A nanobody against a helical surface of an Escherichia coli glycosyltransferase

The surface that the binder covers on this Escherichia coli glycosyltransferase is mostly helical. A run of phenylalanines forms an aromatic patch, bordered by a short loop and by a helix bearing charged and polar side chains. The binder is a 122-residue nanobody, numbered sequentially along its chain. Nothing here is measured: both structures and outcomes are computed predictions.

Target sequence: MINKTIIFDERPAASVASSFHVAYGIDKNFLFFFFFSITSVLLHNNDVSFVFHVFIDDIPEADIQRLSQLAKSYHTCIQIHLVNCERLK

Starting nanobody: QVQLQESGGGLVQAGGSLRLSCAASGNISSIYIMGWYRQAPGKERELVAGINDDRRAIYADSVKGRFTISRDNAKNTVYLQMNSLKPEDTAVYYCAVFATTRDDDETLYLYWGQGTQVTVSS

The predicted pose of the binder on its target:
Amino acid sequence: MINKTIIFDERPAASVASSFHVAYGIDKNFLFFFFFSITSVLLHNNDVSFVFHVFIDDIPEADIQRLSQLAKSYHTCIQIHLVNCERLK
Amino acid sequence: QVQLQESGGGLVQAGGSLRLSCAASGNISSIYIMGWYRQAPGKERELVAGINDDRRAIYADSVKGRFTISRDNAKNTVYLQMNSLKPEDTAVYYCAVFATTRDDDETLYLYWGQGTQVTVSS
Repeated sequence: MINKTIIFDERPAASVASSFHVAYGIDKNFLFFFFFSITSVLLHNNDVSFVFHVFIDDIPEADIQRLSQLAKSYHTCIQIHLVNCERLK
Repeated sequence: QVQLQESGGGLVQAGGSLRLSCAASGNISSIYIMGWYRQAPGKERELVAGINDDRRAIYADSVKGRFTISRDNAKNTVYLQMNSLKPEDTAVYYCAVFATTRDDDETLYLYWGQGTQVTVSS
């Protein structure tokens, strides 16, 4: 269940309709891997427009700011979906 | 804009230790994540360790308990203390840093070092 969605959309307007959507279900300990993973995807696919979806139950405010900065740097879209999950793992 | 200088690599016997350093310089406004990757011959580059600006660290399973990452924010430097080295740790080690610059502190870029060779002989 998604409680809130935060959107950082820095894509050029011409590429919005043709974007590929990629989803990540992670916790805050794996956020390091997300930064490296999407940067690698963007650098190796510089002719492709992406929307990166992050499903996460807790994210520090400082990391939200860093995701905004990353979206601006690489002209991409990052959507953070804050989920209210009851763990049954 | 941001330059990374690695040092501390070399040749060492199995069971030995090395300490890698990477100093970031240039027009830096802030440094967020600093980390180390490695690439062995014929293999893809892999994350070894990372440390954020709140000093929370992560490690690859293969190095947990043997390697320690740390950072000195006053010197913009990240360290990797590598203990109990094994021949399978042989690789080129790359420093990687997410940073903003003073020209544009709203953009966060990933910078890479040139790499430093670590060779562990049996």

At the start, all three binding loops (CDR1, CDR2 and CDR3) and part of the framework meet the patch formed by target Phe32, Phe33, Phe35 and Phe36. CDR3 also follows the target helix from Arg66 to Tyr74.

1. Predicted affinity after Y32M/L110I stands below that of the starting design, which remains the running best. In CDR1, Tyr32 lies against target Phe35 and Arg66 and hydrogen-bonds to Asp63. In CDR3, Leu110 touches target Phe36 and Thr39. Methionine lacks the ring and hydroxyl, and isoleucine branches nearer the backbone. Either could matter, but the variant cannot be placed reliably on the target.

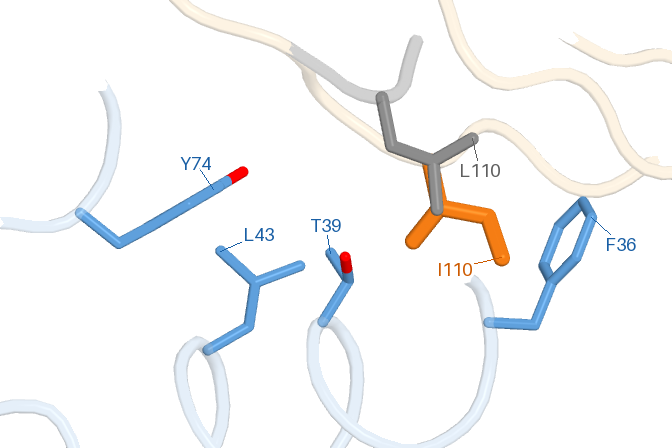
L110I near target Phe36, Thr39 and Tyr74, with the old side chain gray, the new one orange and target residues blue. Dashes in these pictures mark polar contacts in a single prediction; the text follows the consensus of the predictions, so the two can differ.

2. If the binder undergoes R56Y, its complex is predicted to form more readily. Arg56 in CDR2 only grazes target Lys28, Asn29 and Phe32, whereas tyrosine settles against Asn29 and Phe32. A ring probably suits this edge of the aromatic patch better than a flexible cation near a lysine. R56Y is carried forward.

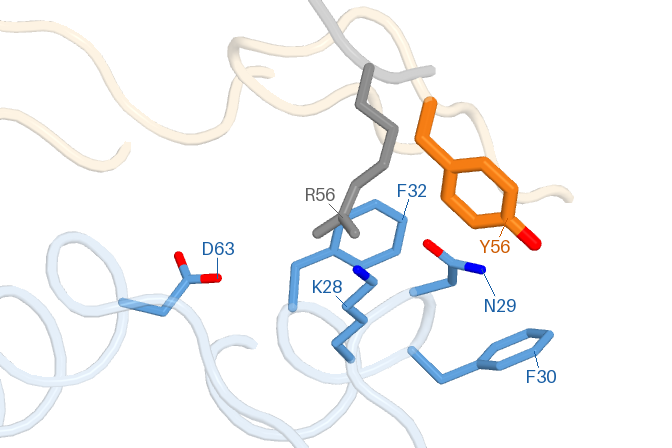
R56Y near target Lys28, Asn29, Phe30 and Phe32.

3. Summary for L108R: a large predicted setback. Leu108 in CDR3 rests on target Phe35, Arg66 and Gln69, while its backbone hydrogen-bonds to Gln69 and Ser73. With arginine, no dependable complex emerges. In this sequence context, exchanging a compact nonpolar group for a positive charge near target Arg66 may be costly.

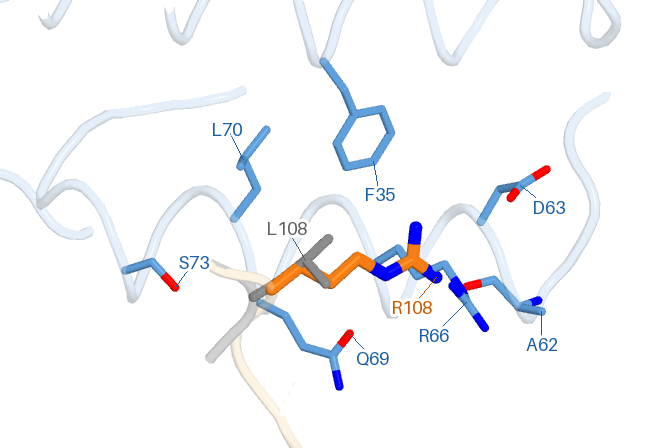
L108R laid onto the earlier design's pose, near target Phe35, Arg66 and Gln69.

4. Affinity after F98M/L108I is expected to fall below that of the running best. Phe98 in CDR3 spans target Phe35, Phe36 and Leu70, but methionine keeps only Phe35. Ile108 gains target Leu70 while losing Phe35, Arg66 and the backbone pairing with Gln69. Both mutations reduce coverage of the aromatic patch, and their effects cannot be separated.

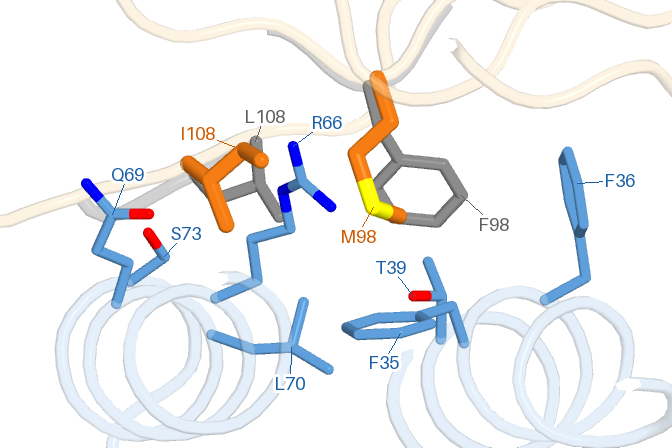
F98M/L108I near target Phe35, Phe36, Gln69 and Leu70.

5. With I33P, the modelled complex forms far more readily. Ile33 in CDR1 contacts target Phe32, Phe35 and Phe36, and proline gives up Phe35. The gains lie elsewhere: binder Tyr32 reaches target Phe32, binder Asn52 hydrogen-bonds to the backbone of target Asn29, and binder Tyr56 meets target Phe30. Proline's compact ring and restricted backbone may let CDR1 and CDR2 seat more closely. I33P joins the running best.

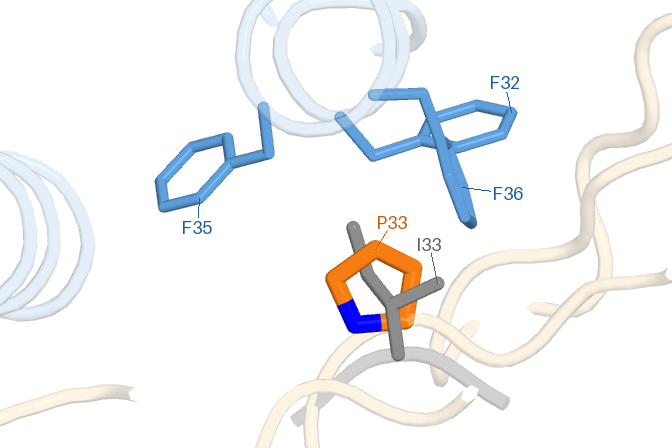
I33P near target Phe32, Phe35 and Phe36.

6. Summary for Y32F/L108R: a large computed setback. Binder Tyr32, on target Phe32, Phe35 and Arg66, loses its hydroxyl, and binder position 108 becomes charged beside that same arginine. No trustworthy arrangement results. L108R alone is damaging in variant 3, so this pair says little about the hydroxyl.

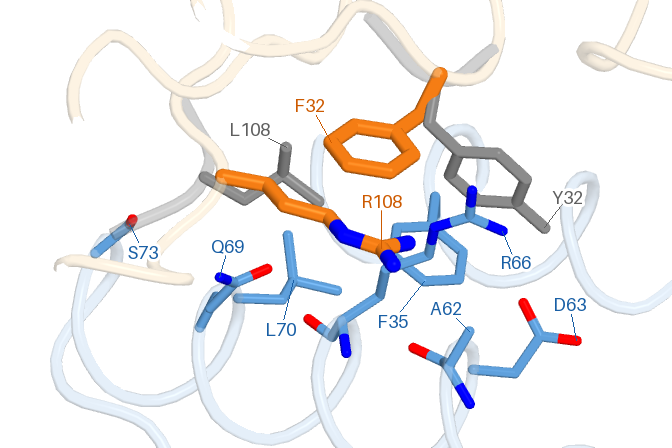
Y32F/L108R laid onto the earlier design's pose, near target Phe35, Asp63 and Arg66.

7. Predicted affinity after Y32F alone stands below that of the running best. The new ring touches target Phe32, Phe35 and Arg66, just as tyrosine does. The contacts do not explain the loss, although a hydroxyl may better suit the polar surroundings of target Asp63 and Arg66.

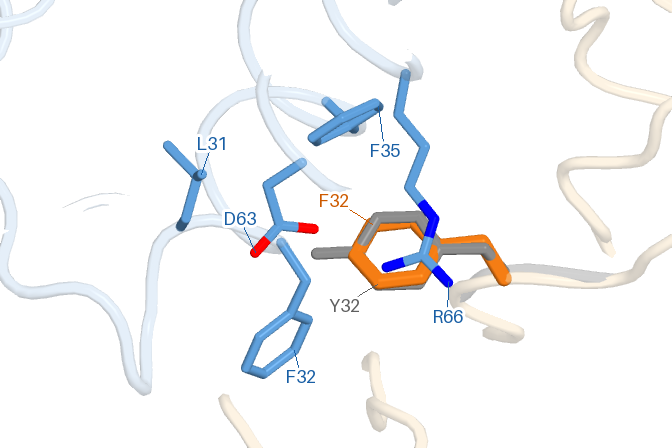
Y32F near target Phe32, Phe35, Asp63 and Arg66.

8. If the binder undergoes D53F/L110R, its complex is expected to form far less readily. Asp53 in CDR2 makes a salt bridge with target Arg66, which phenylalanine cannot supply. Leu110 touches target Thr39 and hydrogen-bonds through its backbone to Tyr74, and arginine brings length and charge there. The variant's placement is uncertain, and either mutation could be responsible.

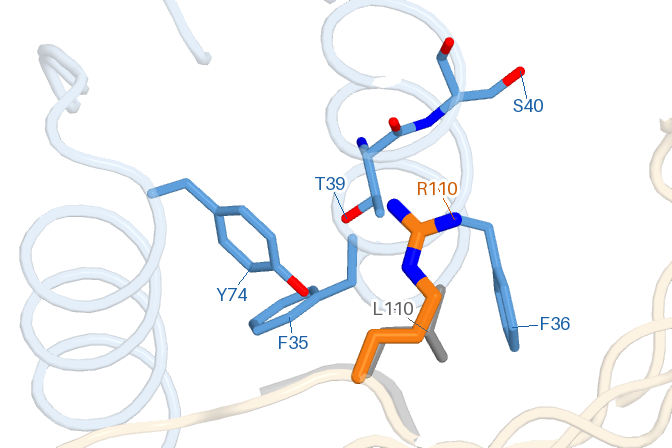
L110R laid onto the earlier design's pose, near target Phe36, Thr39 and Tyr74.

9. Summary for Y109K/L110P: a neutral change in the prediction. Tyr109 in CDR3 leans on target Ser73, which lysine scarcely reaches. Pro110 lies against target Tyr74, replacing leucine's backbone hydrogen bond there and its contact with Thr39. Binder Pro33, Tyr37 and Trp112 gain contacts with target Phe35, Phe36 and Thr39 respectively, while binder Asn52 loses its hydrogen bond. Gains and losses appear to cancel, and neither mutation is kept.

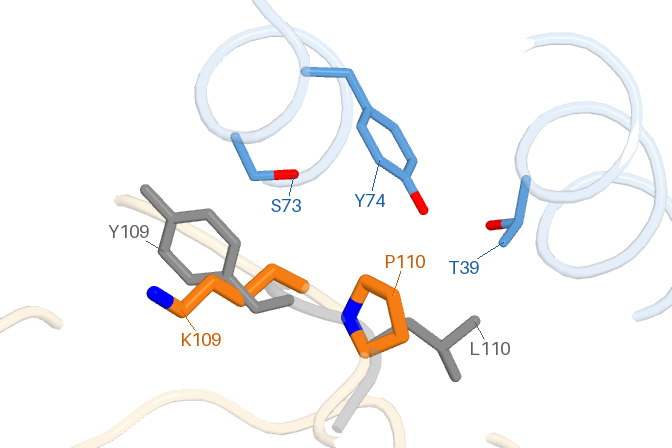
Y109K/L110P near target Thr39, Ser73 and Tyr74.

10. Computed affinity after L108R, now as a single mutation with Pro33 present, stands far below that of the running best. Leucine's seat on target Phe35, Arg66 and Gln69 again gives way to an unresolved complex. The change in CDR1 evidently does not offset this mutation.

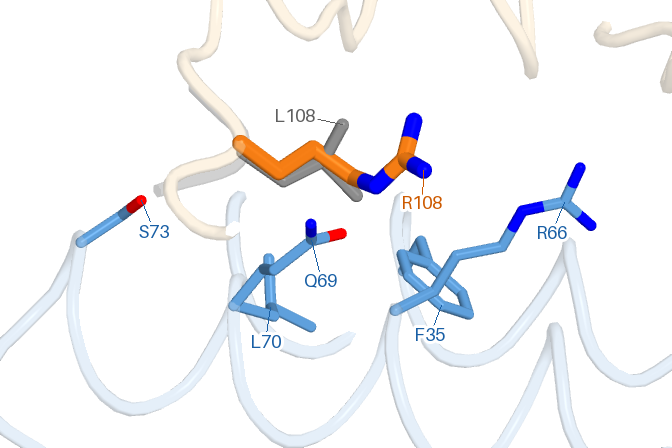
L108R laid onto the earlier design's pose, near target Phe35, Arg66 and Leu70.

11. With L108R/Y109R, the complex is predicted to form more readily. Arg108 keeps leucine's backbone hydrogen bonds and its packing against target Phe35 and Gln69, and adds a hydrogen bond to Gln69 despite the like charge of nearby target Arg66. Arg109 only brushes target Ser73, and binder Leu110 releases target Thr39 and Tyr74. Elsewhere, binder Tyr32 hydrogen-bonds to the backbone of target Phe32, Tyr56 bonds to target Asn29, and Pro33 reaches target Phe35. Comparison with variant 10 shows that Y109R changes the response to Arg108, perhaps by letting CDR3 settle differently. Both mutations are carried forward.

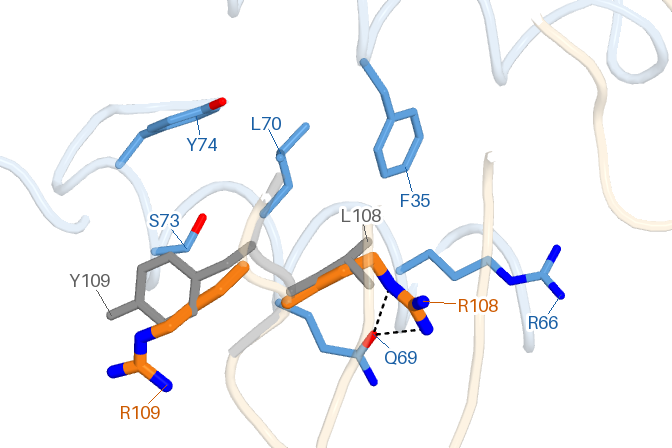
L108R/Y109R near target Phe35, Arg66, Gln69 and Ser73.

12. Summary for I51F: a large predicted setback. Neither isoleucine nor phenylalanine at this CDR2 position makes more than glancing contact with target Phe32. Yet the binder shifts: its framework Leu47 meets target Phe32, while its Tyr32 loses the backbone hydrogen bond and its packing against target Phe32 and Phe35. The larger side chain probably acts indirectly, by disturbing the support for the loops.

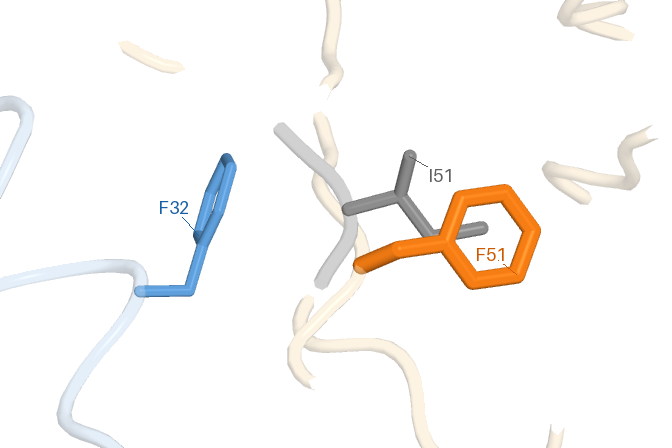
I51F near target Phe32.

13. Modelled affinity after F98S stands far below that of the running best. Binder Phe98 bridges target Phe35, Phe36 and Leu70, and the serine variant finds no convincing fit. Together with variant 4, this suggests that the hydrophobic site needs a bulk that a small polar residue cannot offer.

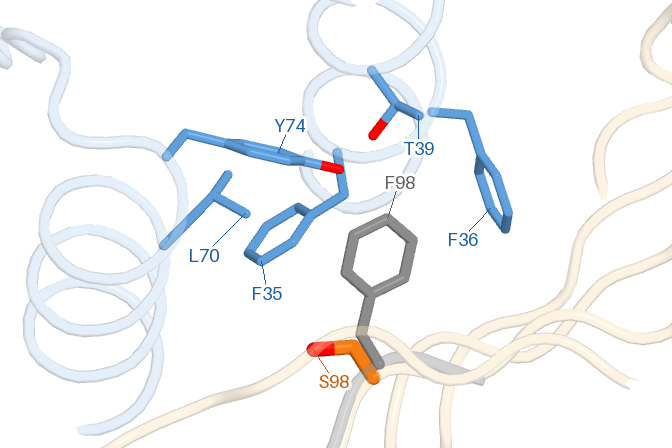
F98S laid onto the earlier design's pose, near target Phe35, Phe36 and Leu70.

14. If the binder undergoes Y56S, its complex is expected to form less readily. Tyr56 covers target Asn29, Phe30 and Phe32 and hydrogen-bonds to Asn29, whereas serine hardly reaches this edge. Binder Tyr32 also loses its hydrogen bond. New contacts from binder Leu47 to target Phe33, and from Phe98 and Leu110 to target Thr39, apparently fail to replace the ring.

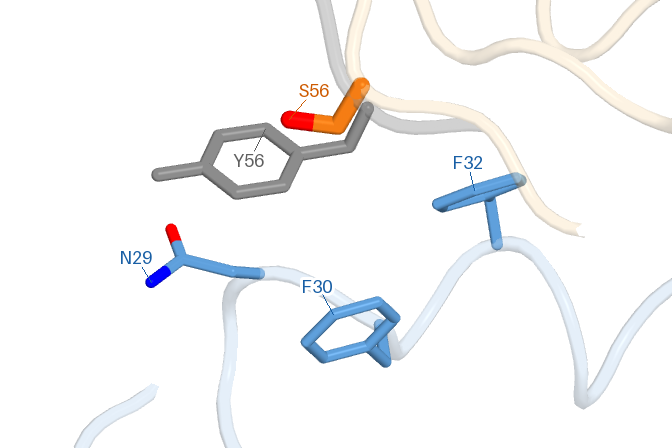
Y56S near target Asn29, Phe30 and Phe32.

15. Summary for P33Y/G35H: a large computed setback. Binder Pro33 nestles among target Phe32, Phe35 and Phe36, and Gly35, also in CDR1, just skims Phe36. Both replacements add bulk facing the patch, so crowding is plausible, but there is no reliable complex to confirm it.

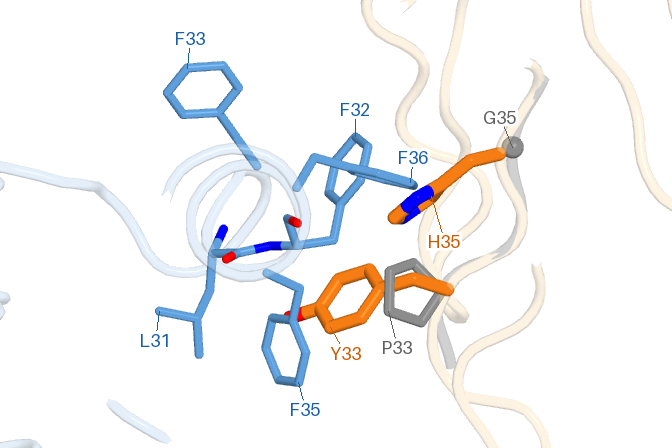
P33Y/G35H laid onto the earlier design's pose, near target Phe32, Phe35 and Phe36.

16. Predicted affinity after P33L stands far below that of the running best. Proline's fit against target Phe32, Phe35 and Phe36 gives way to no well-defined binding mode. Leucine, like the original isoleucine, is nonpolar, so hydrophobicity alone seems insufficient. Proline's size or backbone constraint probably matters.

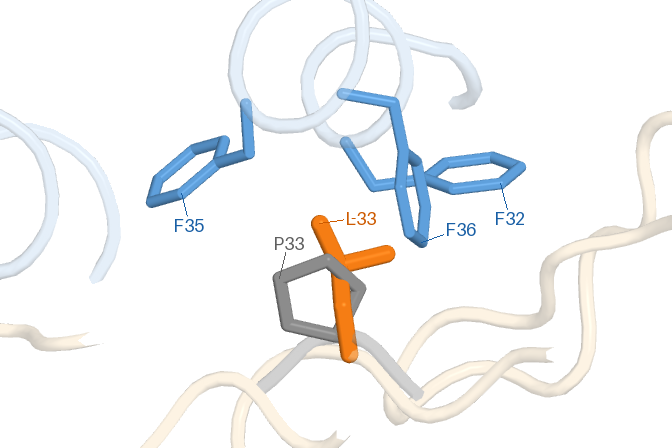
P33L laid onto the earlier design's pose, near target Phe32, Phe35 and Phe36.

17. With P33Q/T100I, the modelled complex forms far less readily. Glutamine puts a flexible polar chain where proline meets the target's phenylalanines, and isoleucine removes the hydroxyl of CDR3 Thr100, which adjoins target Gln69. The new contacts are uncertain. Loss of proline may suffice as an explanation, but T100I is not tested alone.

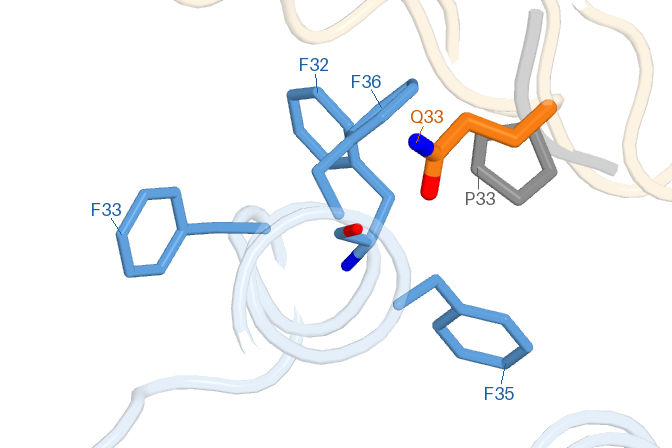
P33Q laid onto the earlier design's pose, near target Phe32, Phe33, Phe35 and Phe36.

18. Summary for Y32L/P33F: a large predicted setback. Leucine removes the binder ring that lies on target Phe32, Phe35 and Arg66, while phenylalanine replaces compact Pro33 in the aromatic patch. No credible arrangement emerges, which suggests that a ring at binder position 33 cannot stand in for the tyrosine and proline pair.

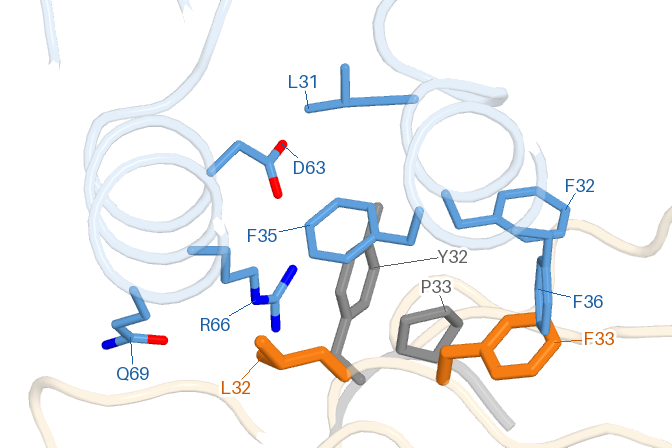
Y32L/P33F laid onto the earlier design's pose, near target Phe32, Phe35, Phe36 and Arg66.

The best design overall is variant 11, which carries I33P/R56Y/L108R/Y109R. It is predicted to bind far better than the starting nanobody, and its interface is modelled with confidence.

Final nanobody: QVQLQESGGGLVQAGGSLRLSCAASGNISSIYPMGWYRQAPGKERELVAGINDDRYAIYADSVKGRFTISRDNAKNTVYLQMNSLKPEDTAVYYCAVFATTRDDDETRRLYWGQGTQVTVSS

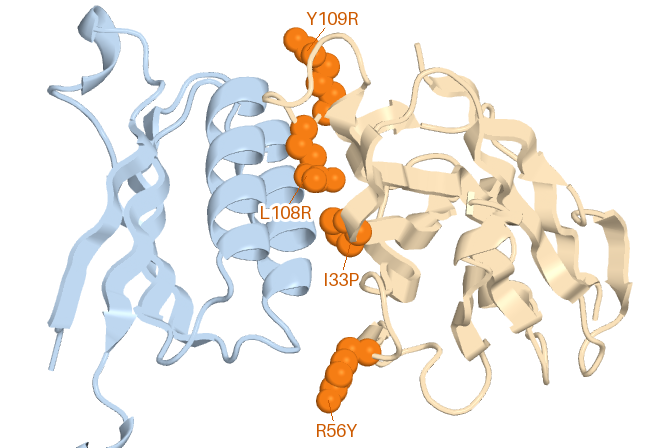
The whole final complex, with the target pale blue, the binder pale orange and side chains that differ from the start as orange spheres.

The predictions favor a binder that fits closely around target Phe32, Phe35 and Phe36. On the binder, that means compact proline at 33, tyrosine at 32 and a large hydrophobic ring at 98. Tyrosine at 56 extends the coverage to target Asn29 and Phe30, offering both packing and a hydrogen bond.

Along the polar helix, the favored design keeps salt bridges from binder Asp53 to target Arg66 and from binder Glu106 to target Lys72, with CDR3 backbone hydrogen bonds to target Gln69 and Ser73. Binder position 108 takes leucine, or does better with arginine when Arg109 accompanies it. Positions 109 and 110 appear more tolerant, since lysine and proline together are neutral there.

The predictions disfavor larger side chains at binder positions 33 and 51, serine at 56 or 98, loss of the hydroxyl at 32, and Arg108 while Tyr109 remains beside it.